Tuning a minibinder against a deazaflavin-dependent oxidoreductase

A tryptophan on a helix is the landmark of this binding site, offering its broad ring to any side chain that can lie against it. It belongs to our target, a nitroreductase family deazaflavin-dependent oxidoreductase from Actinomycetes, and facing it is a helical minibinder of 63 residues. Nothing here was measured at the bench: both the structures and the effects on binding are a model's predictions.

The target sequence: MPLHGEYDPSPTEWVREQVALYEATDGVEGGTFLDLPVIILSHKGAKSGKIRKNPLMRVQHDGTYAVVASNGGGPLPVWYQNLVANPLVELQDGALKQDMVAREVSGEEKAEWWKRADAAYPDFVQYRATAGREIPVFVLEPVEG

The starting binder: MKKFKSEREMMEYILREIRKLRREGKLTLDESYELFQKRYYELPSFEGEISLEDAKELFGFFQ

Predicted structure:
């Protein structure tokens, strides 16, 4: 089921510019942060119903993805609440765009995804150690046909 | 002083500095936000402004 709604651009110019560049070039430009690959997560704002877009560190395994709500060790990012309220998202990874459903993971599944996340961005180890809260992880799975 | 081709390049440079200090245990999270904002204004600027709230968002962005 495709994601629908009016686009609500980030108030932060740098974020708006990266999203626009990423989308215009299928990630050929704007496709990295700190020399690491990123994806664009498009999701519905829980209050506004509008489409929000966030570049996030790419964490992937065999056609599934994870997005980590670490916020650099700070408070839960706003997009966490958006995904809880409406788990339907669009993920863009380079030229690949697909509708996906977010599912928050726990237990051993979360531990496996942390291994993949830490391999993708090692600073997650420190963010977990210093956050003072559990850091949520969503697995993104393709929407069924 | 380091010259940057874009504001994004400058911001990434600052974030790498902060990440290093964080890994070394030399900065708290709040100090990281303040240092990011401070460095943004100290380095060769591109036209733009960054509030402390923007610095918090950018620091946590992607991370």
């Amino acid at each position: 089921m495709p994601l629908h709604g009016e686009y609500d651009p980030s108030p932060t110019e740098w974020v708006r510019e990266q999203v626009a560049l990423y989308e215009a070039t299928d990630g050929v430009e704007g496709g990295t942060f700190l020399d690491l690959p990123v994806i664009i997560l498009s999701h519905k704002g829980a209050k506004s119903g509008k489409i929000r877009k966030n570049p996030l560190m790419r964490v992937q395994h065999d056609g599934t993805y994870a997005v980590v709500a670490s916020n650099g060790g700070g408070p839960l990012p706003v997009w966490y609440q958006n995904l809880v309220a409406n788990p339907l998202v669009e993920l863009q990874d380079g030229a690949l765009k697909q509708d996906m459903v977010a599912r928050e993971v726990s237990g051993e599944e979360k531990a496996e995804w942390w291994k993949r996340a830490d391999a993708a961005y090692p600073d997650f180890v420190q963010y977990r150690a210093t956050a003072g809260r559990e850091i949520p992880v969503f697995v993104l799975e393709p929407v069924e046909g | 002083m380091k010259k940057f081709k874009s504001e994004r390049e400058m911001m990434e440079y600052i974030l790498r500095e902060i990440r290093k200090l964080r890994r070394e245990g030399k900065l708290t999270l709040d100090e990281s936000y303040e240092l990011f904002q401070k460095r943004y204004y100290e380095l060769p600027s591109f036209e733009g402004e960054i509030s402390l709230e923007d610095a918090k968002e950018l620091f946590g962005f992607f991370q």

That tryptophan is Trp14, and at the start the binder's Arg8, Met11, Leu58 and Phe62 gather around it. The binder's first helix runs on past the target's Phe33 and Leu34 toward Asp123. Its third helix sets Phe61 and Phe62 against the target's Pro55, and its terminal Gln63 meets the target's Tyr121 and Tyr127.

Each step makes one or more substitutions in the working design, the best binder so far, and is judged against it. Only improvements are carried forward.

Step 1. What does Arg23→Ala do in the first helix?

Result: The modelled interaction is about as strong as before, and Arg23 stays. Arginine forms a salt bridge with the target's Asp123, which alanine cannot do. That suggests the bridge is dispensable, although the model cannot place this variant reliably.

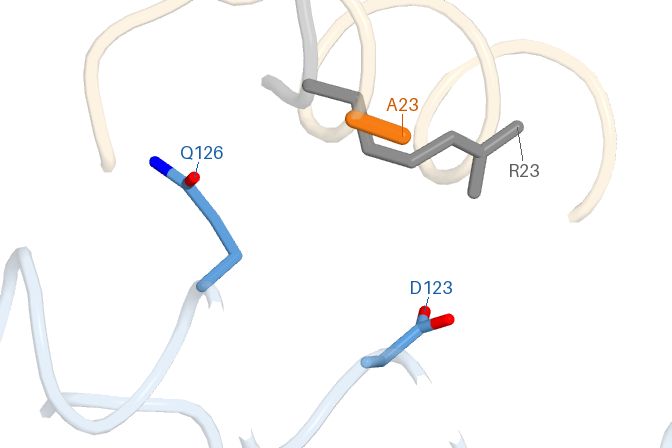
Arg23→Ala beside the target's Asp123 and Gln126, with the old side chain gray, the new one orange and target residues blue. The close-ups each come from a single predicted structure, whose polar contacts are dashed; some don't hold up in repeat predictions, and the text doesn't count them.

Step 2. How does the shorter acid of Glu12→Asp fare in the same helix?

Result: This substitution is expected to reduce affinity. Glu12 rests against the target's Phe33 and Leu34 and hydrogen bonds to the Leu34 backbone. Aspartate keeps the charge but may lack the reach, an inference made without a dependable structure of the variant.

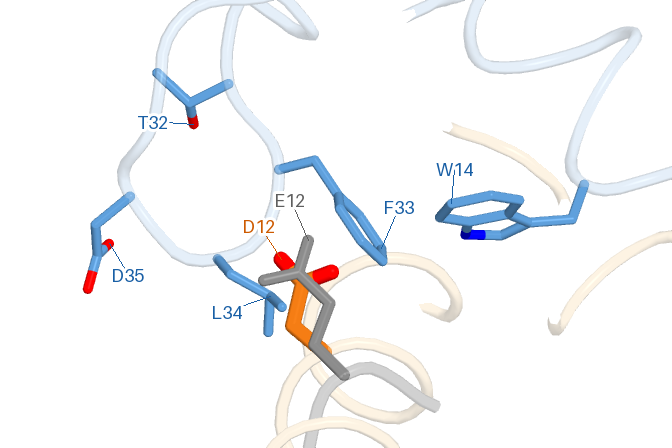
Glu12→Asp with the target's Trp14 and its loop from Thr32 to Asp35.

Step 3. What follows from Arg19→Ala, further along the helix?

Result: Predicted binding hardly moves, so Arg19 remains. The arginine lies against the target's Leu34 and Tyr121, hydrogen bonds to that tyrosine and pairs with Asp123. Alanine only grazes Asp123 and Gln126. Meanwhile the binder's Arg16 gains a hydrogen bond to the target's Leu34 backbone, which may offset some of the loss.

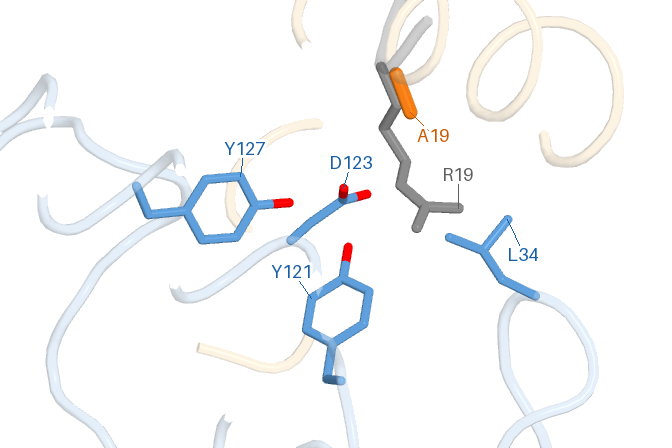
Arg19→Ala among the target's Leu34, Tyr121, Asp123 and Tyr127.

Step 4. What happens when Phe62→Val and Gln63→Met change the binder's tail together?

Result: By the model, the pair is about as likely to bind, and neither substitution is kept. Phe62 contacts the target's Trp14, Gln18, Phe33, Pro55 and Met57, while Gln63 hydrogen bonds to the target's Tyr121 and Tyr127. Both replacements are hydrophobic, but their placement is uncertain, and one could be masking the effect of the other.

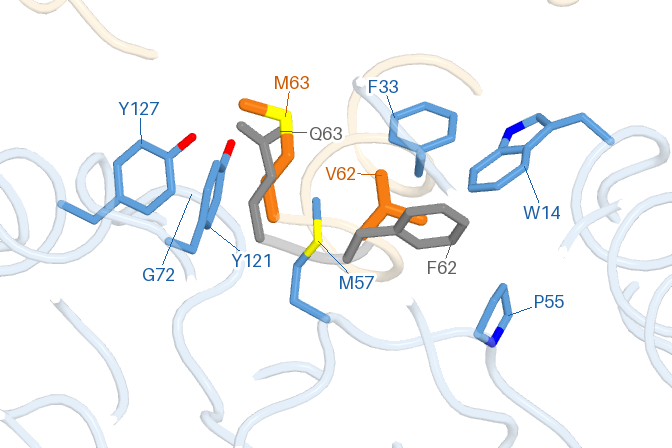
Phe62→Val and Gln63→Met near the target's Trp14, Phe33, Pro55, Met57, Tyr121 and Tyr127.

Step 5. And Phe62→Lys on its own?

Result: The modelled interaction gets weaker. No trustworthy arrangement emerges for the lysine, but the phenylalanine it replaces has largely nonpolar neighbors. Trading a ring for a charge there probably sacrifices packing and adds the cost of drawing that charge out of water.

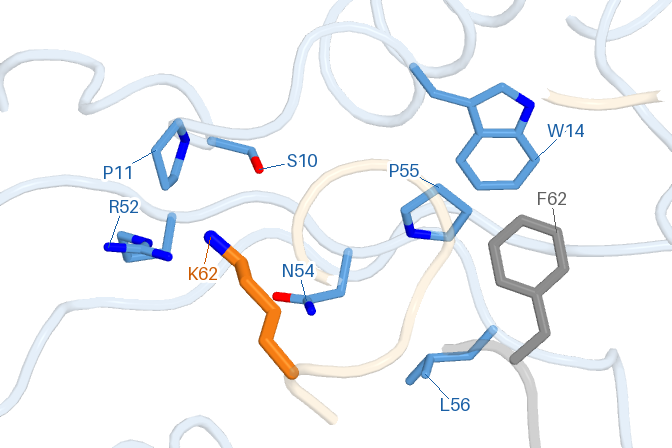
Phe62→Lys, overlaid on the working design's pose, with the target's Trp14, Arg52, Asn54 and Pro55.

Step 6. How does the terminal position respond to Gln63→Phe?

Result: Expected affinity is essentially level, and the working design stands. The ring packs against the target's Leu34, Tyr121 and Tyr127 and keeps a backbone hydrogen bond to Ser70, but glutamine's bonds to the tyrosines and Gly72 go. Elsewhere, the binder's Arg22 and Gly60 gain hydrogen bonds to the target's Gly72 and Asn71, respectively. Gains and losses seem to balance.

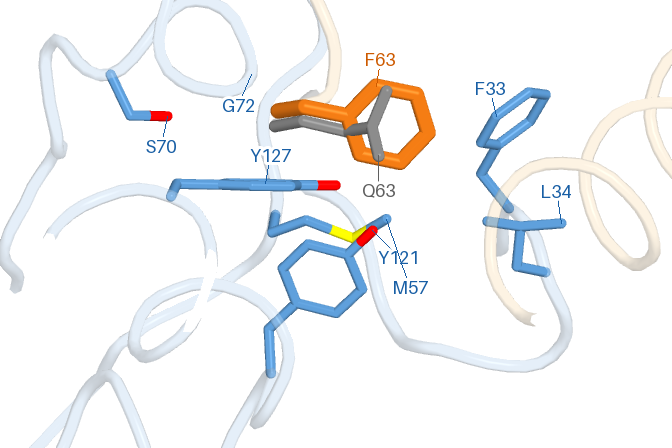
Gln63→Phe with the target's Leu34, Ser70, Gly72, Tyr121 and Tyr127.

Step 7. What comes of exchanging positive side chains in the first helix, Arg16→Lys?

Result: The model sees little difference, and Arg16 is retained. Arginine leans on the target's Leu34 and forms a salt bridge with Asp35. Lysine could plausibly do both, though its contacts are unresolved.

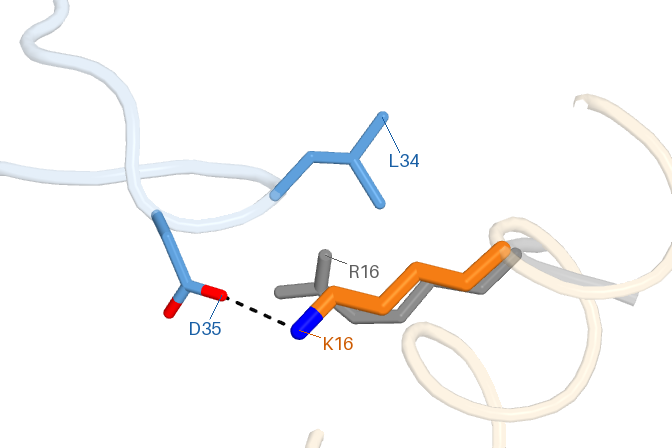
Arg16→Lys next to the target's Leu34 and Asp35.

Step 8. What does Arg8→Asn do beside the tryptophan?

Result: The variant is less likely to bind, by the model. From the first helix, Arg8 lies against the target's Trp14 and hydrogen bonds to the backbone of Thr32. Asparagine may be too short to do both, but the variant's structure is too uncertain to confirm it.

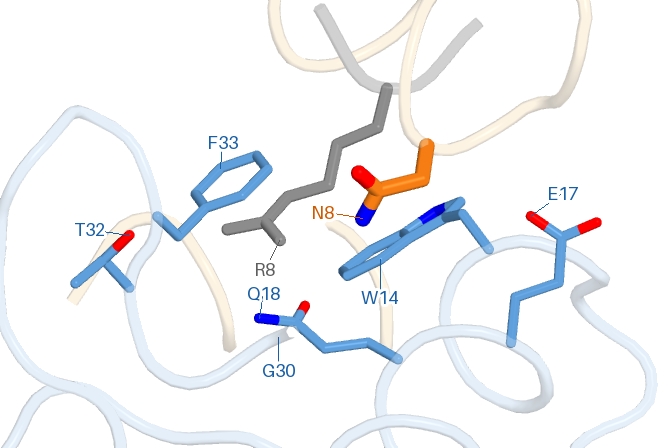
Arg8→Asn with the target's Trp14, Glu17, Gln18, Thr32 and Phe33.

Step 9. What if Glu12→Lys reverses a charge?

Result: Predicted affinity falls. Glutamate can accept a hydrogen bond from the target's Leu34 backbone, whereas a lysine side chain only donates. The variant has no settled pose, but alongside the aspartate result it suggests that both reach and bonding chemistry matter here.

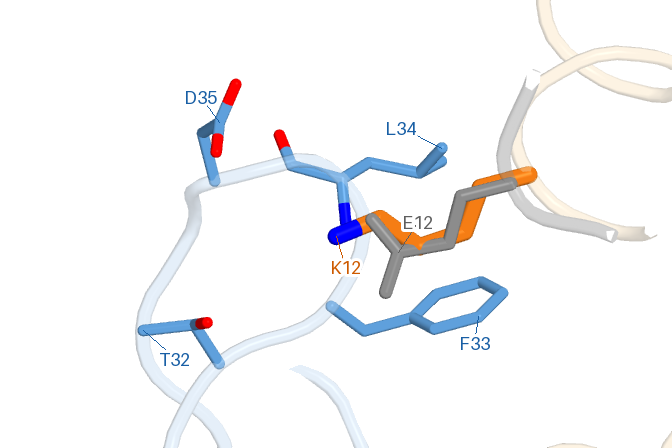
Glu12→Lys, overlaid on the working design's pose, with the target's Thr32, Phe33, Leu34 and Asp35.

Step 10. How does the tail fare with Gln63→Leu?

Result: The modelled interaction gets stronger, and Leu63 enters the working design. Leucine gives up hydrogen bonding to the target's Tyr121 and Tyr127, yet still packs against both and keeps the backbone bond to Ser70. The binder's Arg22 now bonds to the target's Gly72 backbone, and the backbone of its Gly60 to the target's Asn71 and Trp79. Since phenylalanine brought no gain, shape probably counts as well as hydrophobicity.

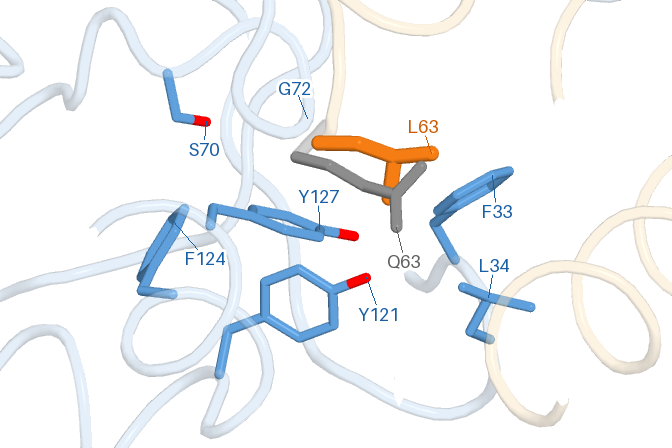
Gln63→Leu among the target's Ser70, Gly72, Tyr121, Phe124 and Tyr127.

Step 11. What about Leu63→His at the same spot?

Result: A large drop in affinity is predicted. Histidine's polar ring may be a poor substitute for leucine's hydrocarbon against the target's Tyr121 and Tyr127, though the model offers no firm contacts to check this against.

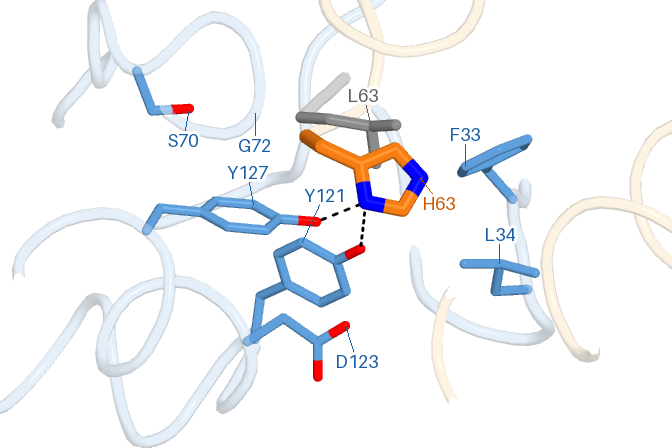
Leu63→His with the target's Ser70, Tyr121, Asp123 and Tyr127.

Step 12. And an acid there, Leu63→Glu?

Result: By the model, this binder is far less likely to bind, so Leu63 stays. Where glutamate would sit is unclear. A likely difficulty is that it brings a charge to the place where leucine covers the target's aromatic rings.

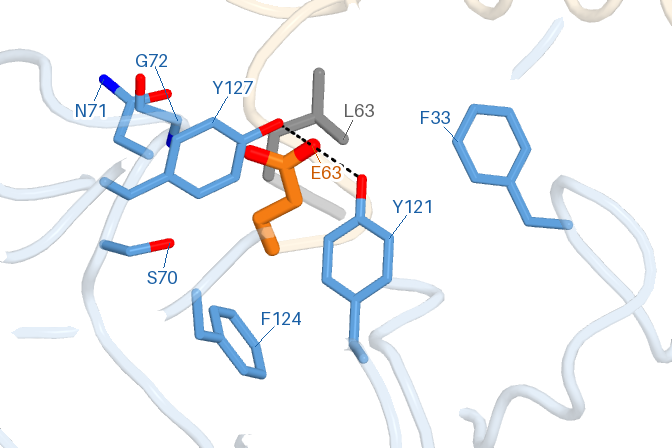
Leu63→Glu with the target's Ser70, Gly72, Tyr121, Phe124 and Tyr127.

Step 13. What do Arg8→Gln in the first helix and Gly60→Ser in the third do together?

Result: They are expected to enhance affinity greatly, and both are carried forward. Gln8 preserves arginine's contacts with the target's Trp14 and Thr32 backbone and adds packing against Phe33, perhaps having the reach that asparagine lacked. Ser60 keeps the backbone bonds to the target's Asn71 and Trp79 and also meets Pro77.

Other contacts shift too. The binder's Asp54 gains a hydrogen bond to the target's Thr12, while its Arg22 loses one to the target's Thr130. The binder's Glu7 settles against Trp14, now close to the like charge of the target's Glu17 instead of Glu13. Neither substitution is tested alone, so the credit belongs to the pair.

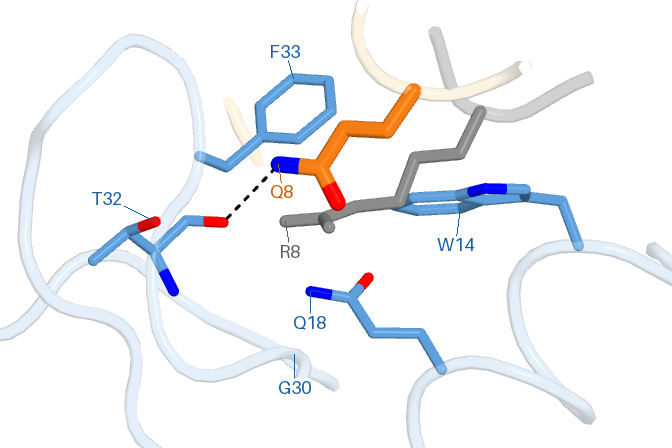
Arg8→Gln with the target's Trp14, Gln18, Thr32 and Phe33.

Step 14. What is the effect of Ser51→Thr in a binder loop?

Result: Binding becomes more likely in the model, and Thr51 joins the working design. Neither serine nor threonine touches the target consistently, so the contacts do not explain the gain.

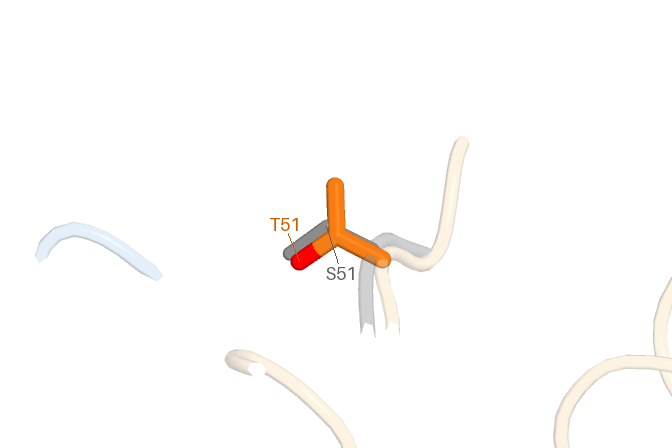
Ser51→Thr, with no target residue near enough to be drawn.

Step 15. How do Arg23→Glu and Phe61→Tyr fare as a pair?

Result: The modelled interaction gets much weaker. Glu23 loses the salt bridge to the target's Asp123 and only brushes Gln126. Tyr61 holds on to the target's Val15, Asn54 and Pro55 but lacks phenylalanine's contacts with Leu56 and Trp79. An acid near Asp123, an added hydroxyl in a snug site, or both could be responsible.

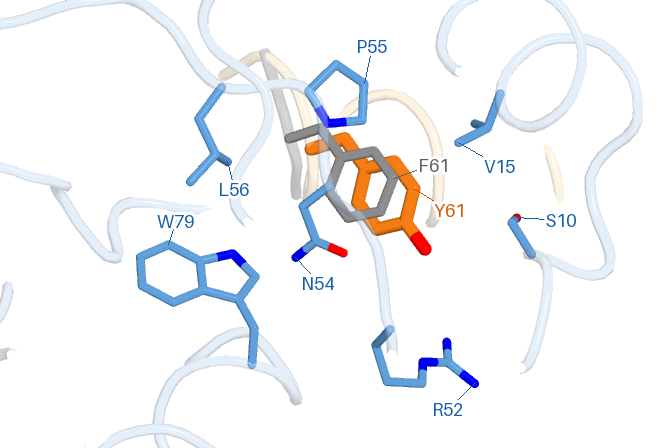
Phe61→Tyr among the target's Val15, Asn54, Pro55, Leu56 and Trp79.

Step 16. What does Glu12→Ala do?

Result: It is expected to reduce affinity sharply. Alanine scarcely reaches the target's Phe33 and Leu34, and the hydrogen bond to the Leu34 backbone disappears. The binder's Glu7 and Gln8 also lose their packing against the target's Trp14, as does its Arg16 against Leu34. Glutamate may therefore help seat this whole stretch of helix.

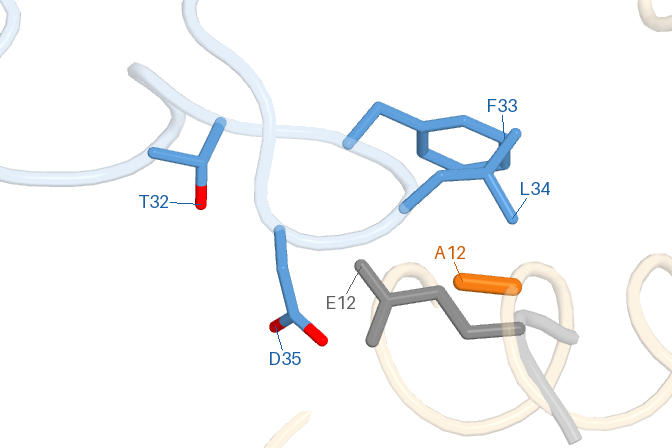
Glu12→Ala beside the target's Thr32, Phe33, Leu34 and Asp35.

Step 17. What happens with an aromatic side chain, Arg23→Tyr?

Result: Predicted affinity rises, and the working design takes Tyr23. Tyrosine replaces the salt bridge to the target's Asp123 with a hydrogen bond and lies against Gln126 and Tyr127. Nearby, the binder's Arg19 trades packing on the target's Leu34 and Tyr121 for packing on Asp123 and a hydrogen bond to Tyr121. The binder's Arg16 gains a bond to the Leu34 backbone. As alanine was neutral at position 23, the benefit probably comes from what tyrosine adds more than from removing the charge.

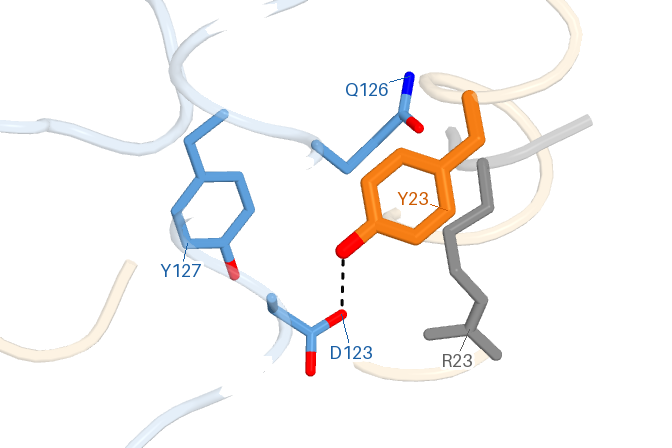
Arg23→Tyr with the target's Asp123, Gln126 and Tyr127.

Step 18. How does the third helix respond to Asp54→Ser?

Result: The modelled interaction holds about steady, and Asp54 stays. Either residue touches the target's Thr12 and hydrogen bonds to it, so this contact does not appear to need a charge.

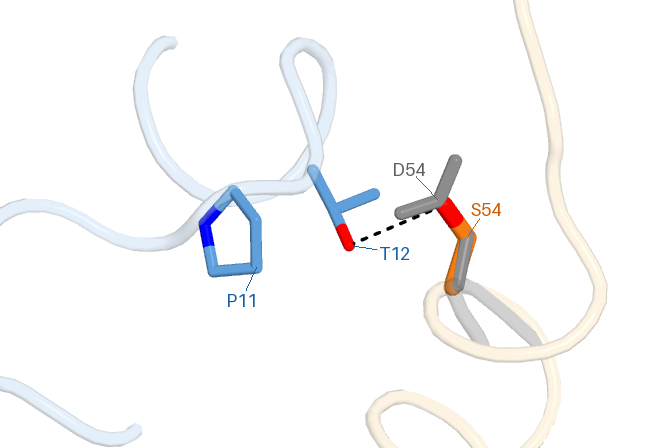
Asp54→Ser beside the target's Pro11 and Thr12.

The best design overall is the one from step 17, carrying Arg8→Gln, Arg23→Tyr, Ser51→Thr, Gly60→Ser and Gln63→Leu. The model is confident about its interface and rates it far more likely to bind than the starting binder.

The final sequence: MKKFKSEQEMMEYILREIRKLRYEGKLTLDESYELFQKRYYELPSFEGEITLEDAKELFSFFL

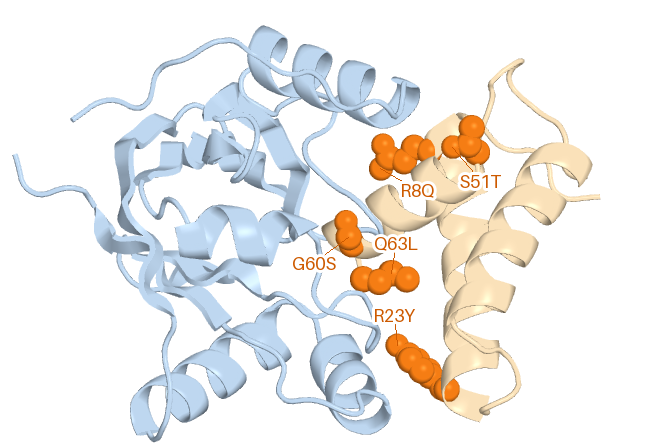
The whole final complex, with the target pale blue, the binder pale orange and the side chains that differ from the start as orange spheres.

So what does this target want? Along the binder's first helix, the predictions favor side chains long enough to pack against the target's Trp14, Phe33 and Leu34 while hydrogen bonding to nearby backbone. Glu12 is the clearest case, outperforming aspartate, lysine and alanine. Gln8 fits the pattern, though its gain is shared with Ser60, and Met11 and Leu15 supply nonpolar contact without having been varied. Near the target's Asp123, tyrosine is the preferred residue at position 23, while the salt bridges from positions 19 and 23 each look dispensable.

At the binder's other end, the predictions favor hydrophobic side chains: Phe61 and Phe62 around the target's Pro55, and Leu63 against its Tyr127, with the binder's backbone bonding to the target's Ser70, Asn71, Gly72 and Trp79. Position 54 accepts either aspartate or serine, and Thr51 is favored for reasons the contacts do not reveal. The model argues against shortening or reversing the charge of Glu12, asparagine at 8, lysine at 62, histidine or glutamate at 63, and Glu23 combined with Tyr61.